# Side-chain swaps in a minibinder for a DUF5069 protein

The target is a DUF5069 domain-containing protein from a Poribacteria bacterium.

Target sequence: MNIRSPYDQLAGCTWFARIVDKIRRDQEGTLGEVYQEYLCNPSATDGLFLYFFDIDSDDLVDKVCEGLTDEELERWFLGLEEATPEMIRDWNNFGVTLGTKGPRARLKFEEALQTIYSGRDDPDVQTFYDLIDWDEGRFPNPKREQYFA

Starting binder sequence: SSELAREIAEKILKIVLEGDEDALSKLFDEIEKLLGSNEKVKDGLLNLEAYAVTIIEDLEKLEKLRKEAAVDISASDVFKMFEKWLEEIIAMS

The predicted pose of the binder on its target:
């Protein structure tokens, strides 16, 4: 399934390109059942992105289903009140470090590593975005370097 | 309720501005006791705590950079984010 990495940007935001790809695949009928469950789910990372920028999921879905290109979606997004350089920076700092900040998040991420990496001693996967890339066959992902160099 | 979300958001923001990660963790223990421990509430709270820690760290970086460059965080935008997230988490309880 060709869904872009969490580290790929759209309009300067990590994760956003991934949401758009999932919506396009869902429209085509090619999005897997597990991914359908999480698409725009308010309790998962799609929901975090939408909350961060005060985006109604139906509005985003409508834009993508109208056939807007990535460039057109970027212009639409950057026209939103919440899409300021400061908010985009804050989103990226928060998103790329998911799994590493706060004791509850660290514990949950460590537990996920034990279930997914069972039998591994020293996986180089350090963040939730890394875990997605590993699960989808992109890890190690050179695009992550710009966020942690 | 909106009143509860606002009250909790105010407490979180105060601790974040003080940079006290220990107090933040203890406050989140209390919030979890208050709202219950179903998986949606737990997930919401761990993400909100992670965001708050990210803001603490950004404020520390800005304090170091203030002597050399102007960079800003809008406390009002952070507060609105805390309040909105807490309203959603409370609705899940």
């Amino acid at each position: 399934m060709n869904i872009r990495s969490p580290y790929d940007q759209l309009a300067g935001c990590t994760w956003f390109a991934r949401i758009v790809d999932k919506i396009r695949r869902d429209q085509e009928g090619t999005l897997g059942e597990v991914y359908q469950e999480y698409l725009c789910n308010p309790s998962a990372t799609d929901g975090l992105f939408l909350y961060f920028f005060d985006i109604d999921s139906d509005d985003l879905v409508d834009k993508v289903c109208e056939g807007l290109t990535d460039e057109e979606l970027e212009r639409w997004f950057l026209g939103l009140e919440e899409a300021t350089p400061e908010m985009i920076r804050d989103w990226n700092n928060f998103g790329v470090t998911l799994g590493t900040k706060g004791p509850r998040a660290r514990l949950k991420f460590e537990e996920a590593l034990q279930t997914i990496y069972s039998g591994r001693d020293d996986p180089d996967v350090q963040t939730f975005y890394d875990l997605i890339d590993w699960d989808e066959g992109r890890f190690p992902n050179p695009k992550r370097e710009q966020y942690f160099a | 309720s909106s009143e509860l979300a606002r009250e909790i958001a105010e407490k979180i923001l105060k601790i974040v501005l003080e940079g006290d990660e220990d107090a933040l963790s203890k406050l989140f223990d209390e919030i979890e006791k208050l709202l219950g421990s179903n998986e949606k509430v737990k997930d919401g709270l761990l993400n909100l705590e992670a965001y708050a820690v990210t803001i603490i760290e950004d404020l520390e970086k800005l304090e170091k950079l203030r002597k050399e460059a102007a960079v800003d965080i809008s406390a009002s935008d952070v507060f609105k984010m805390f309040e909105k997230w807490l309203e959603e988490i409370i609705a899940m309880s």

All structures and effects described here are computed predictions, not measurements.

## Asp29→Glu and Glu32→Lys

Is the variant with Asp29→Glu and Glu32→Lys a weaker or stronger partner for the target? Far weaker, the prediction says. In the template (the best design so far), both acids on binder helix 2 form salt bridges with target Arg104. The variant cannot be placed reliably on the target. Lys32 would face a like charge, a plausible cause, though the two swaps are not separated. Neither is kept.

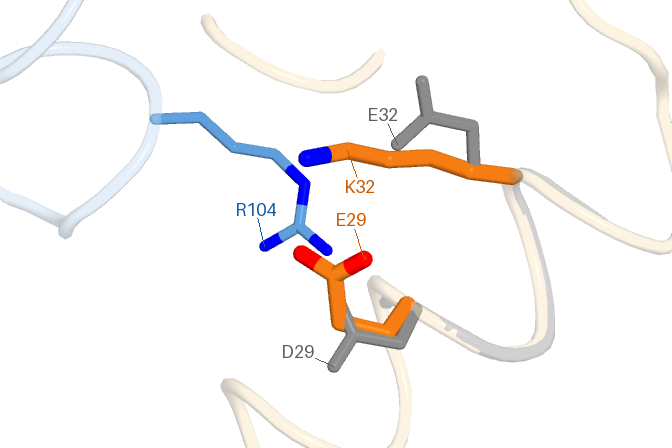
Asp29→Glu and Glu32→Lys are laid onto the template's pose near Arg104, with old side chains gray, new ones orange and target residues blue. Each close-up shows one of several predicted models, with close polar atoms joined by dashes; only those that persist from model to model count as bonds in the text.

## Ala50→Gly and Lys84→Val

Do Ala50→Gly and Lys84→Val do anything to binding at all? Yes, they are predicted to weaken it. Ala50, on binder helix 3, rests against target Lys101, while Lys84, on helix 4, lies against target Tyr51 and hydrogen-bonds to its backbone. The variant's position is uncertain. Glycine tends to loosen a helix and valine's side chain cannot hydrogen-bond, so either could be responsible. The template stays.

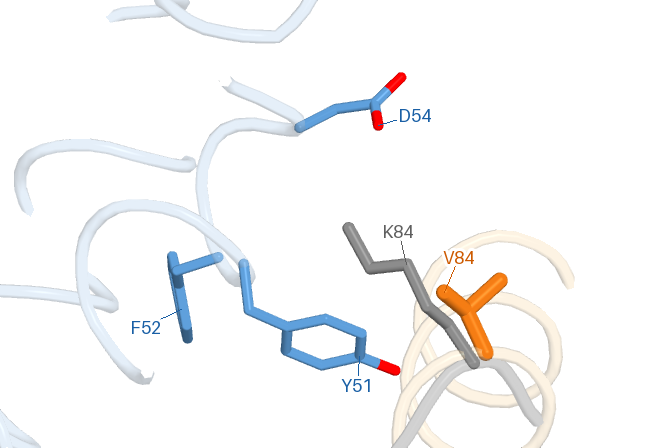
Lys84→Val is shown with target Tyr51, Phe52 and Asp54.

## Lys84→Arg and Trp85→Phe

Would the variant with Lys84→Arg and Trp85→Phe be preferred over the template? Yes, it is expected to bind better. Arg84 still leans on target Tyr51, but hydrogen-bonds to the backbone of target Phe52 instead and adds a salt bridge with target Glu82. Phe85 nestles against target Leu48, Tyr51 and Phe94, as tryptophan did. Elsewhere, binder Lys40 meets target Ser43, and binder Asp58 no longer crowds the like charge of target Asp90. Arginine's reach or the smaller ring's fit may help. Both swaps enter the template.

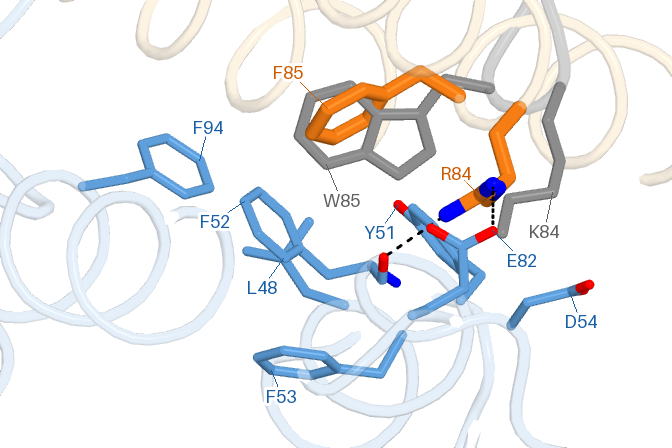
Lys84→Arg and Trp85→Phe are shown with target Leu48, Tyr51, Phe52, Glu82 and Phe94.

## Glu49→Val

Should I prioritize Glu49→Val when choosing which binders to make? No, predicted binding falls sharply. Glu49, on binder helix 3, lies along target Pro103 and Arg104, and holds Arg104 through both a salt bridge and a hydrogen bond to its backbone. Valine's short, nonpolar side chain can make neither bond, which probably explains why no dependable bound arrangement emerges. Glu49 stays.

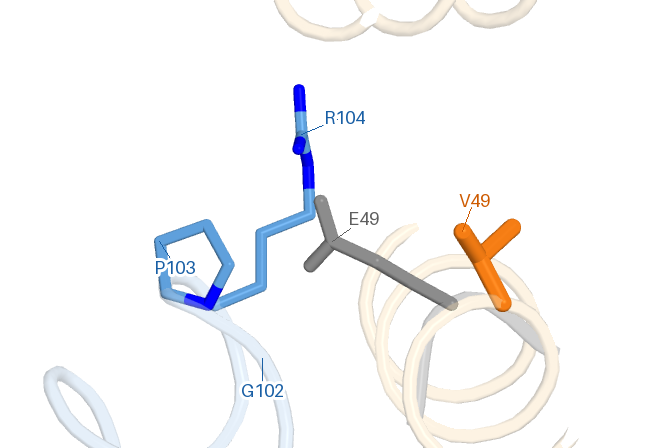
Glu49→Val is laid onto the template's pose beside target Gly102, Pro103 and Arg104.

## Glu49→Arg and Met81→His

Is the variant with Glu49→Arg and Met81→His predicted to bind more strongly? No, it appears to bind far more weakly. Its placement is unreliable. Arginine would turn binder position 49's attraction to target Arg104 into repulsion, and histidine puts a polar ring where binder Met81 touches target Phe52 and Met87. The blame cannot be divided, but this result and the valine one both fit a need for an acid at 49. Both swaps are dropped.

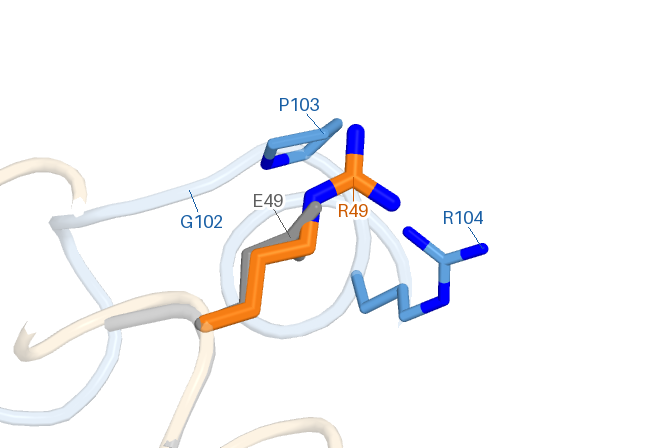
Glu49→Arg is laid onto the template's pose beside target Gly102, Pro103 and Arg104.

## Glu57→Asp and Arg84→Lys

If Glu57→Asp and Arg84→Lys were the only differences from the template, would binding remain the same? Yes, about the same in the prediction. On binder helix 3, the shorter Asp57 stops lying along target Lys101 but keeps the salt bridge. Binder Lys84 trades the bridge to target Glu82 for one to Asp54, and hydrogen-bonds to the backbone of target Tyr51 and Phe52. Each position still has an oppositely charged partner, which may be enough. The template is unchanged.

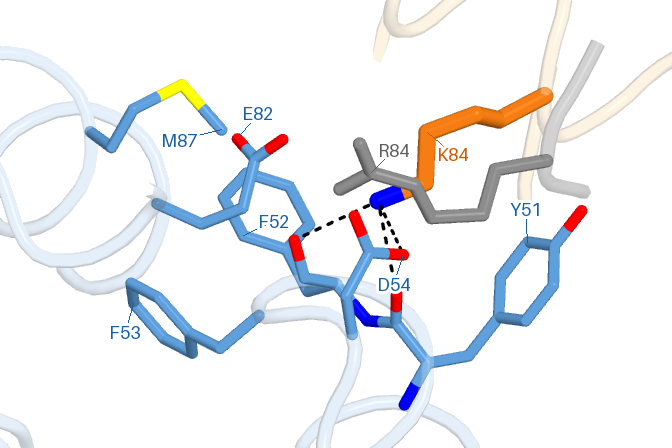
Arg84→Lys is shown with target Tyr51, Phe52, Asp54 and Glu82.

## Met81→Phe

Is the Met81→Phe variant a weaker or stronger partner for the target? Apparently neither, going by the prediction. Methionine on binder helix 4 touches target Phe52 and Met87, whereas the ring touches target Leu48, Tyr51 and Phe52. Meanwhile, binder Arg84 loses its hydrogen bond to target Phe52 and its bridge to Glu82. The hydrophobic patch seems to accept a ring, with gains and losses perhaps cancelling. Met81 remains.

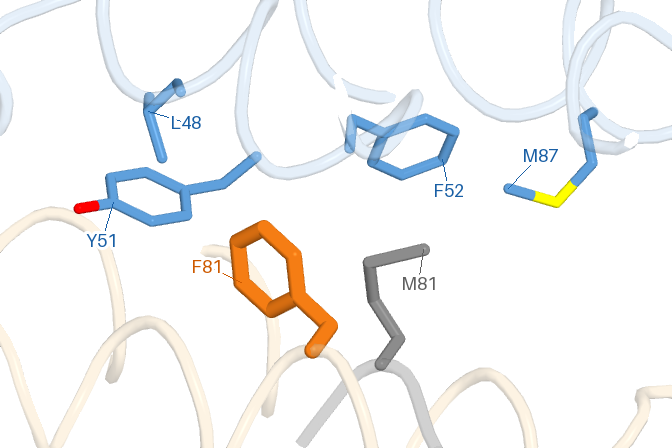
Met81→Phe is shown with target Leu48, Tyr51, Phe52 and Met87.

## Arg84→Lys and Glu88→Lys

Do Arg84→Lys and Glu88→Lys do anything to binding at all? Not really, the modelled effect is about neutral. Binder Lys84 gives up arginine's contacts with target Tyr51, Phe52 and Glu82 for a salt bridge with Asp54. Binder Lys88 rests on target Tyr51 just as glutamate did, suggesting that the side chain's stem matters more there than its charge. Neither swap is adopted.

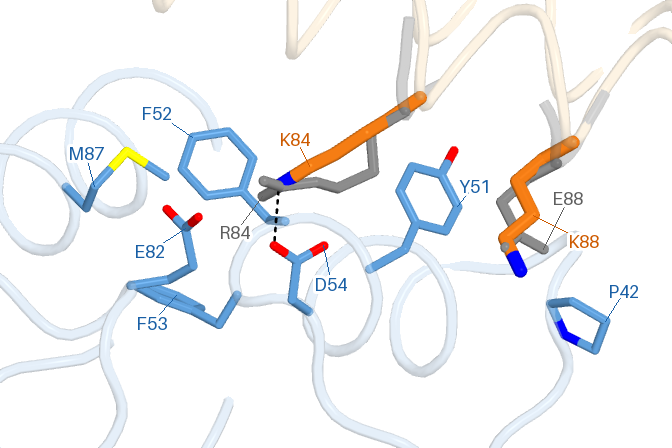
Arg84→Lys and Glu88→Lys are shown with target Tyr51, Phe52, Asp54 and Glu82.

## Phe28→Asp

Would the Phe28→Asp variant be preferred over the template? No, the template is predicted to bind far better. Phe28, on binder helix 2, only grazes target Arg104, yet the variant has no trustworthy docked position. That faint contact does not explain the loss. The ring may support the binder's own fold, a job poorly suited to a small, charged side chain. Phe28 is retained.

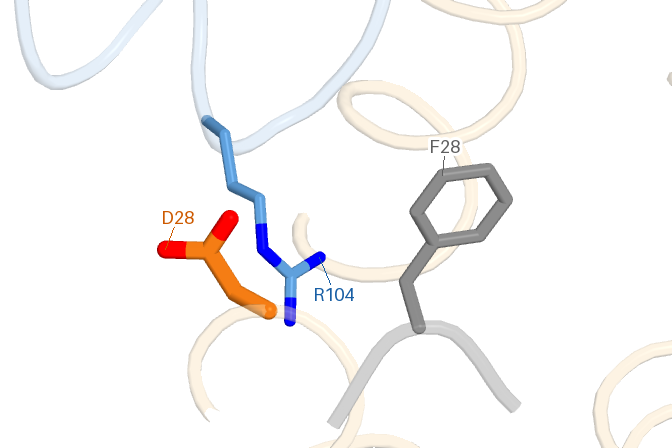
Phe28→Asp is laid onto the template's pose near target Arg104.

## Leu13→Gln and Asp43→Asn

Should I prioritize the variant with Leu13→Gln and Asp43→Asn? Yes, predicted binding rises. Position 13, on binder helix 1, has no lasting contact with the target before or after. On helix 3, Asn43 replaces a salt bridge to target Lys108 with a hydrogen bond, and binder Glu49 gains contact with target Gly102. These small shifts do not clearly account for the gain, and neither swap can be credited alone. Both join the template.

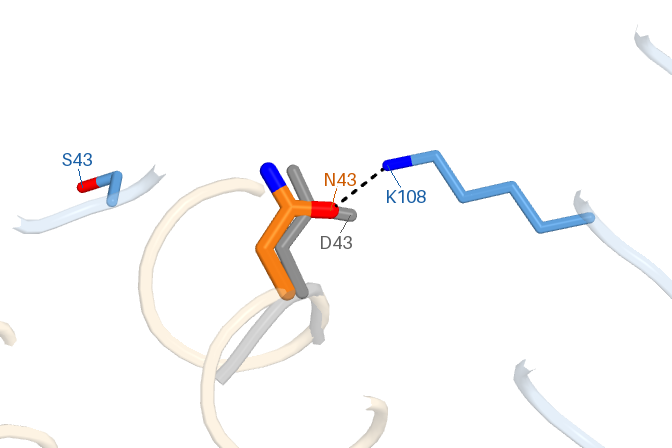
Asp43→Asn is shown with target Ser43 and Lys108.

## Ala50→Gly and Lys80→Glu

Is the variant with Ala50→Gly and Lys80→Glu predicted to bind more strongly? No, it appears to bind much more weakly. Its position on the target is unresolved. Glycine removes the methyl group that binder Ala50 sets against target Lys101. On binder helix 4, Lys80 forms a salt bridge with target Glu82, which glutamate would tend to repel. Both variants containing Gly50 lose ground, but each carries a second suspect. The template stands.

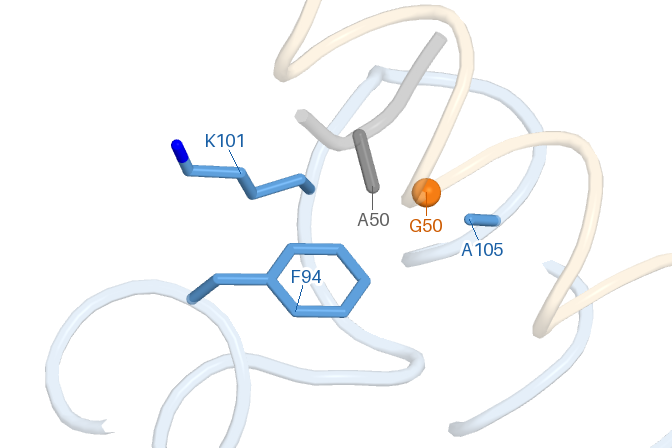
Ala50→Gly is shown with target Phe94, Lys101 and Ala105.

## Glu32→Asp and Met81→Ile

If Glu32→Asp and Met81→Ile were the only differences from the template, would binding remain the same? No, it is expected to decrease. Binder Asp32 keeps the charge but loses the salt bridge to target Arg104, with no steady contact in its place. Binder Ile81 preserves the contact with target Phe52 and also reaches Met87. The shortened acid is the likelier cause, although isoleucine's branching could contribute. Neither swap goes forward.

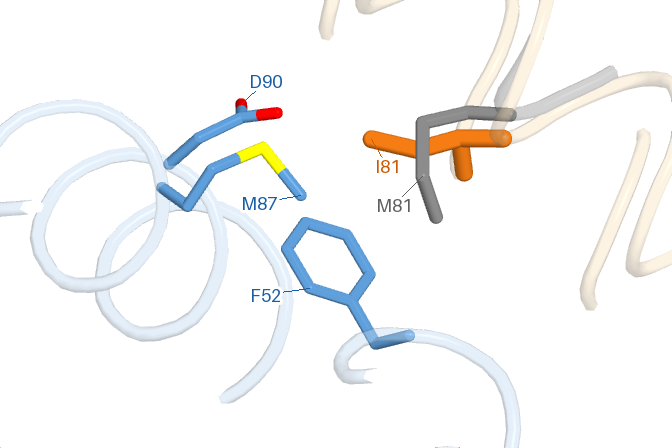
Met81→Ile is shown with target Phe52, Met87 and Asp90.

## Glu57→Asn

Is the Glu57→Asn variant a weaker or stronger partner for the target? Weaker, according to the prediction. Binder Glu57 lies along target Lys101 and pairs with its charge, while asparagine scarcely reaches it. The similarly sized aspartate kept that salt bridge in an earlier, roughly neutral variant, so charge seems more important here than length. Glu57 stays.

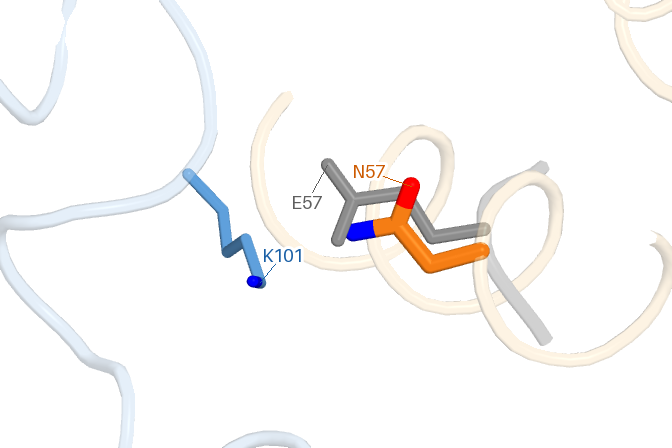
Glu57→Asn is shown with target Lys101.

## Lys40→Ile and Arg84→Leu

Do Lys40→Ile and Arg84→Leu do anything to binding at all? Yes, they greatly weaken it in the prediction. In the template, binder Lys40 touches target Ser43, while binder Arg84 rests on target Asp54, bridges to Glu82 and hydrogen-bonds to the backbone of Phe52. The variant yields no reliable complex. Leucine, like valine earlier, offers these polar groups no partner, though both came with a second swap. The template is kept.

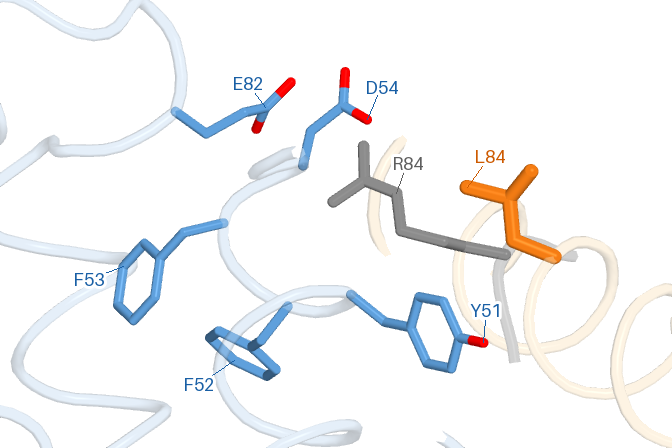
Arg84→Leu is shown with target Tyr51, Phe52, Asp54 and Glu82.

## Ser74→Lys

Would the Ser74→Lys variant be preferred over the template? Yes, it is predicted to bind far better. Ser74, on binder helix 4, makes no steady contact with the target, whereas lysine reaches across to form a salt bridge with target Asp90. A long, positive side chain suits this acidic stretch, and since this is the only swap, the new bridge is the likely reason. Lys74 enters the template.

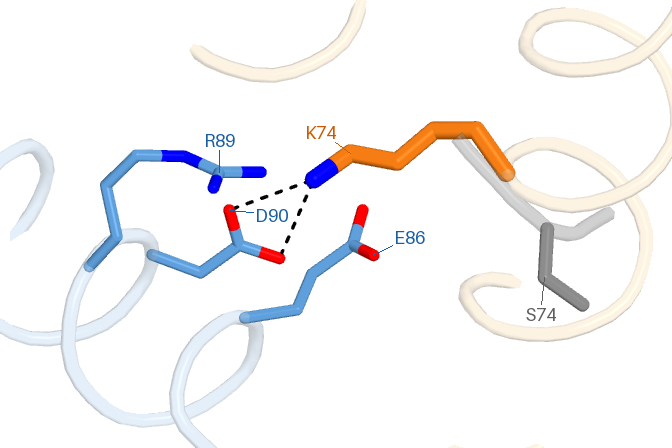
Ser74→Lys is shown with target Glu86, Arg89 and Asp90.

## Ala50→Met and Lys74→His

Should I prioritize the variant with Ala50→Met and Lys74→His? No, predicted binding drops steeply. No convincing bound arrangement remains. Methionine may be too bulky where binder Ala50 meets target Lys101, and histidine, shorter than lysine and mostly uncharged, is unlikely to sustain binder position 74's bridge to target Asp90. Either could explain the drop, and both are discarded.

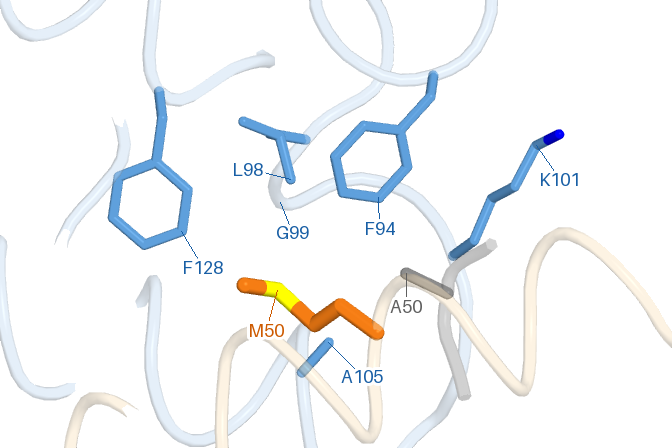
Ala50→Met is shown with target Phe94, Leu98, Lys101 and Ala105.

## The resulting design

The best design overall carries Leu13→Gln, Asp43→Asn, Ser74→Lys, Lys84→Arg and Trp85→Phe. Its interface is modelled with confidence, and it is predicted to bind far better than the starting binder.

Final binder sequence: SSELAREIAEKIQKIVLEGDEDALSKLFDEIEKLLGSNEKVKNGLLNLEAYAVTIIEDLEKLEKLRKEAAVDIKASDVFKMFERFLEEIIAMS

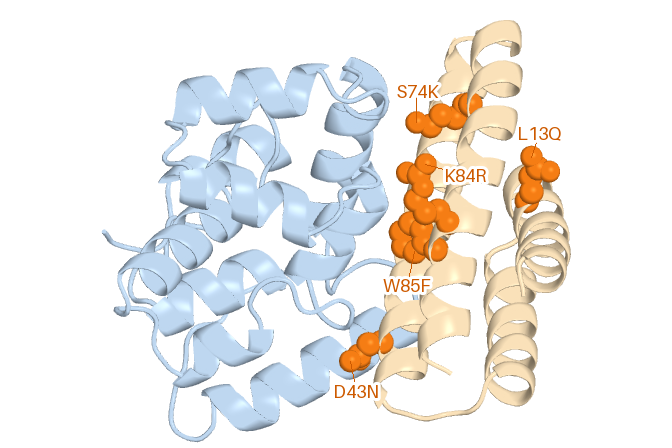
The final complex shows the target in pale blue and the binder in pale orange, with side chains that differ from the start as orange spheres.

## What this target wants

The predictions favor a hydrophobic center flanked by matched charges. In the center, binder Tyr51, Met81 and Phe85 cover the patch formed by target Leu48, Tyr51, Phe52, Met87 and Phe94. Position 81 tolerates either methionine or phenylalanine.

On the target's basic side, they favor acids on the binder: Asp29, Glu32 and especially Glu49 for target Arg104, and Glu57 or Asp57 for target Lys101. On its acidic side, they favor long, positive side chains: binder Lys74 for target Asp90, and arginine or lysine at 84 for target Glu82 or Asp54.

The predictions argue against removing the charge at binder positions 49 or 57, or putting aspartate in place of Phe28. On the less direct evidence of paired swaps, they also discourage shortening or reversing the acid at 32, placing a hydrophobic residue at 84, and exchanging Ala50 for glycine or a bulky side chain.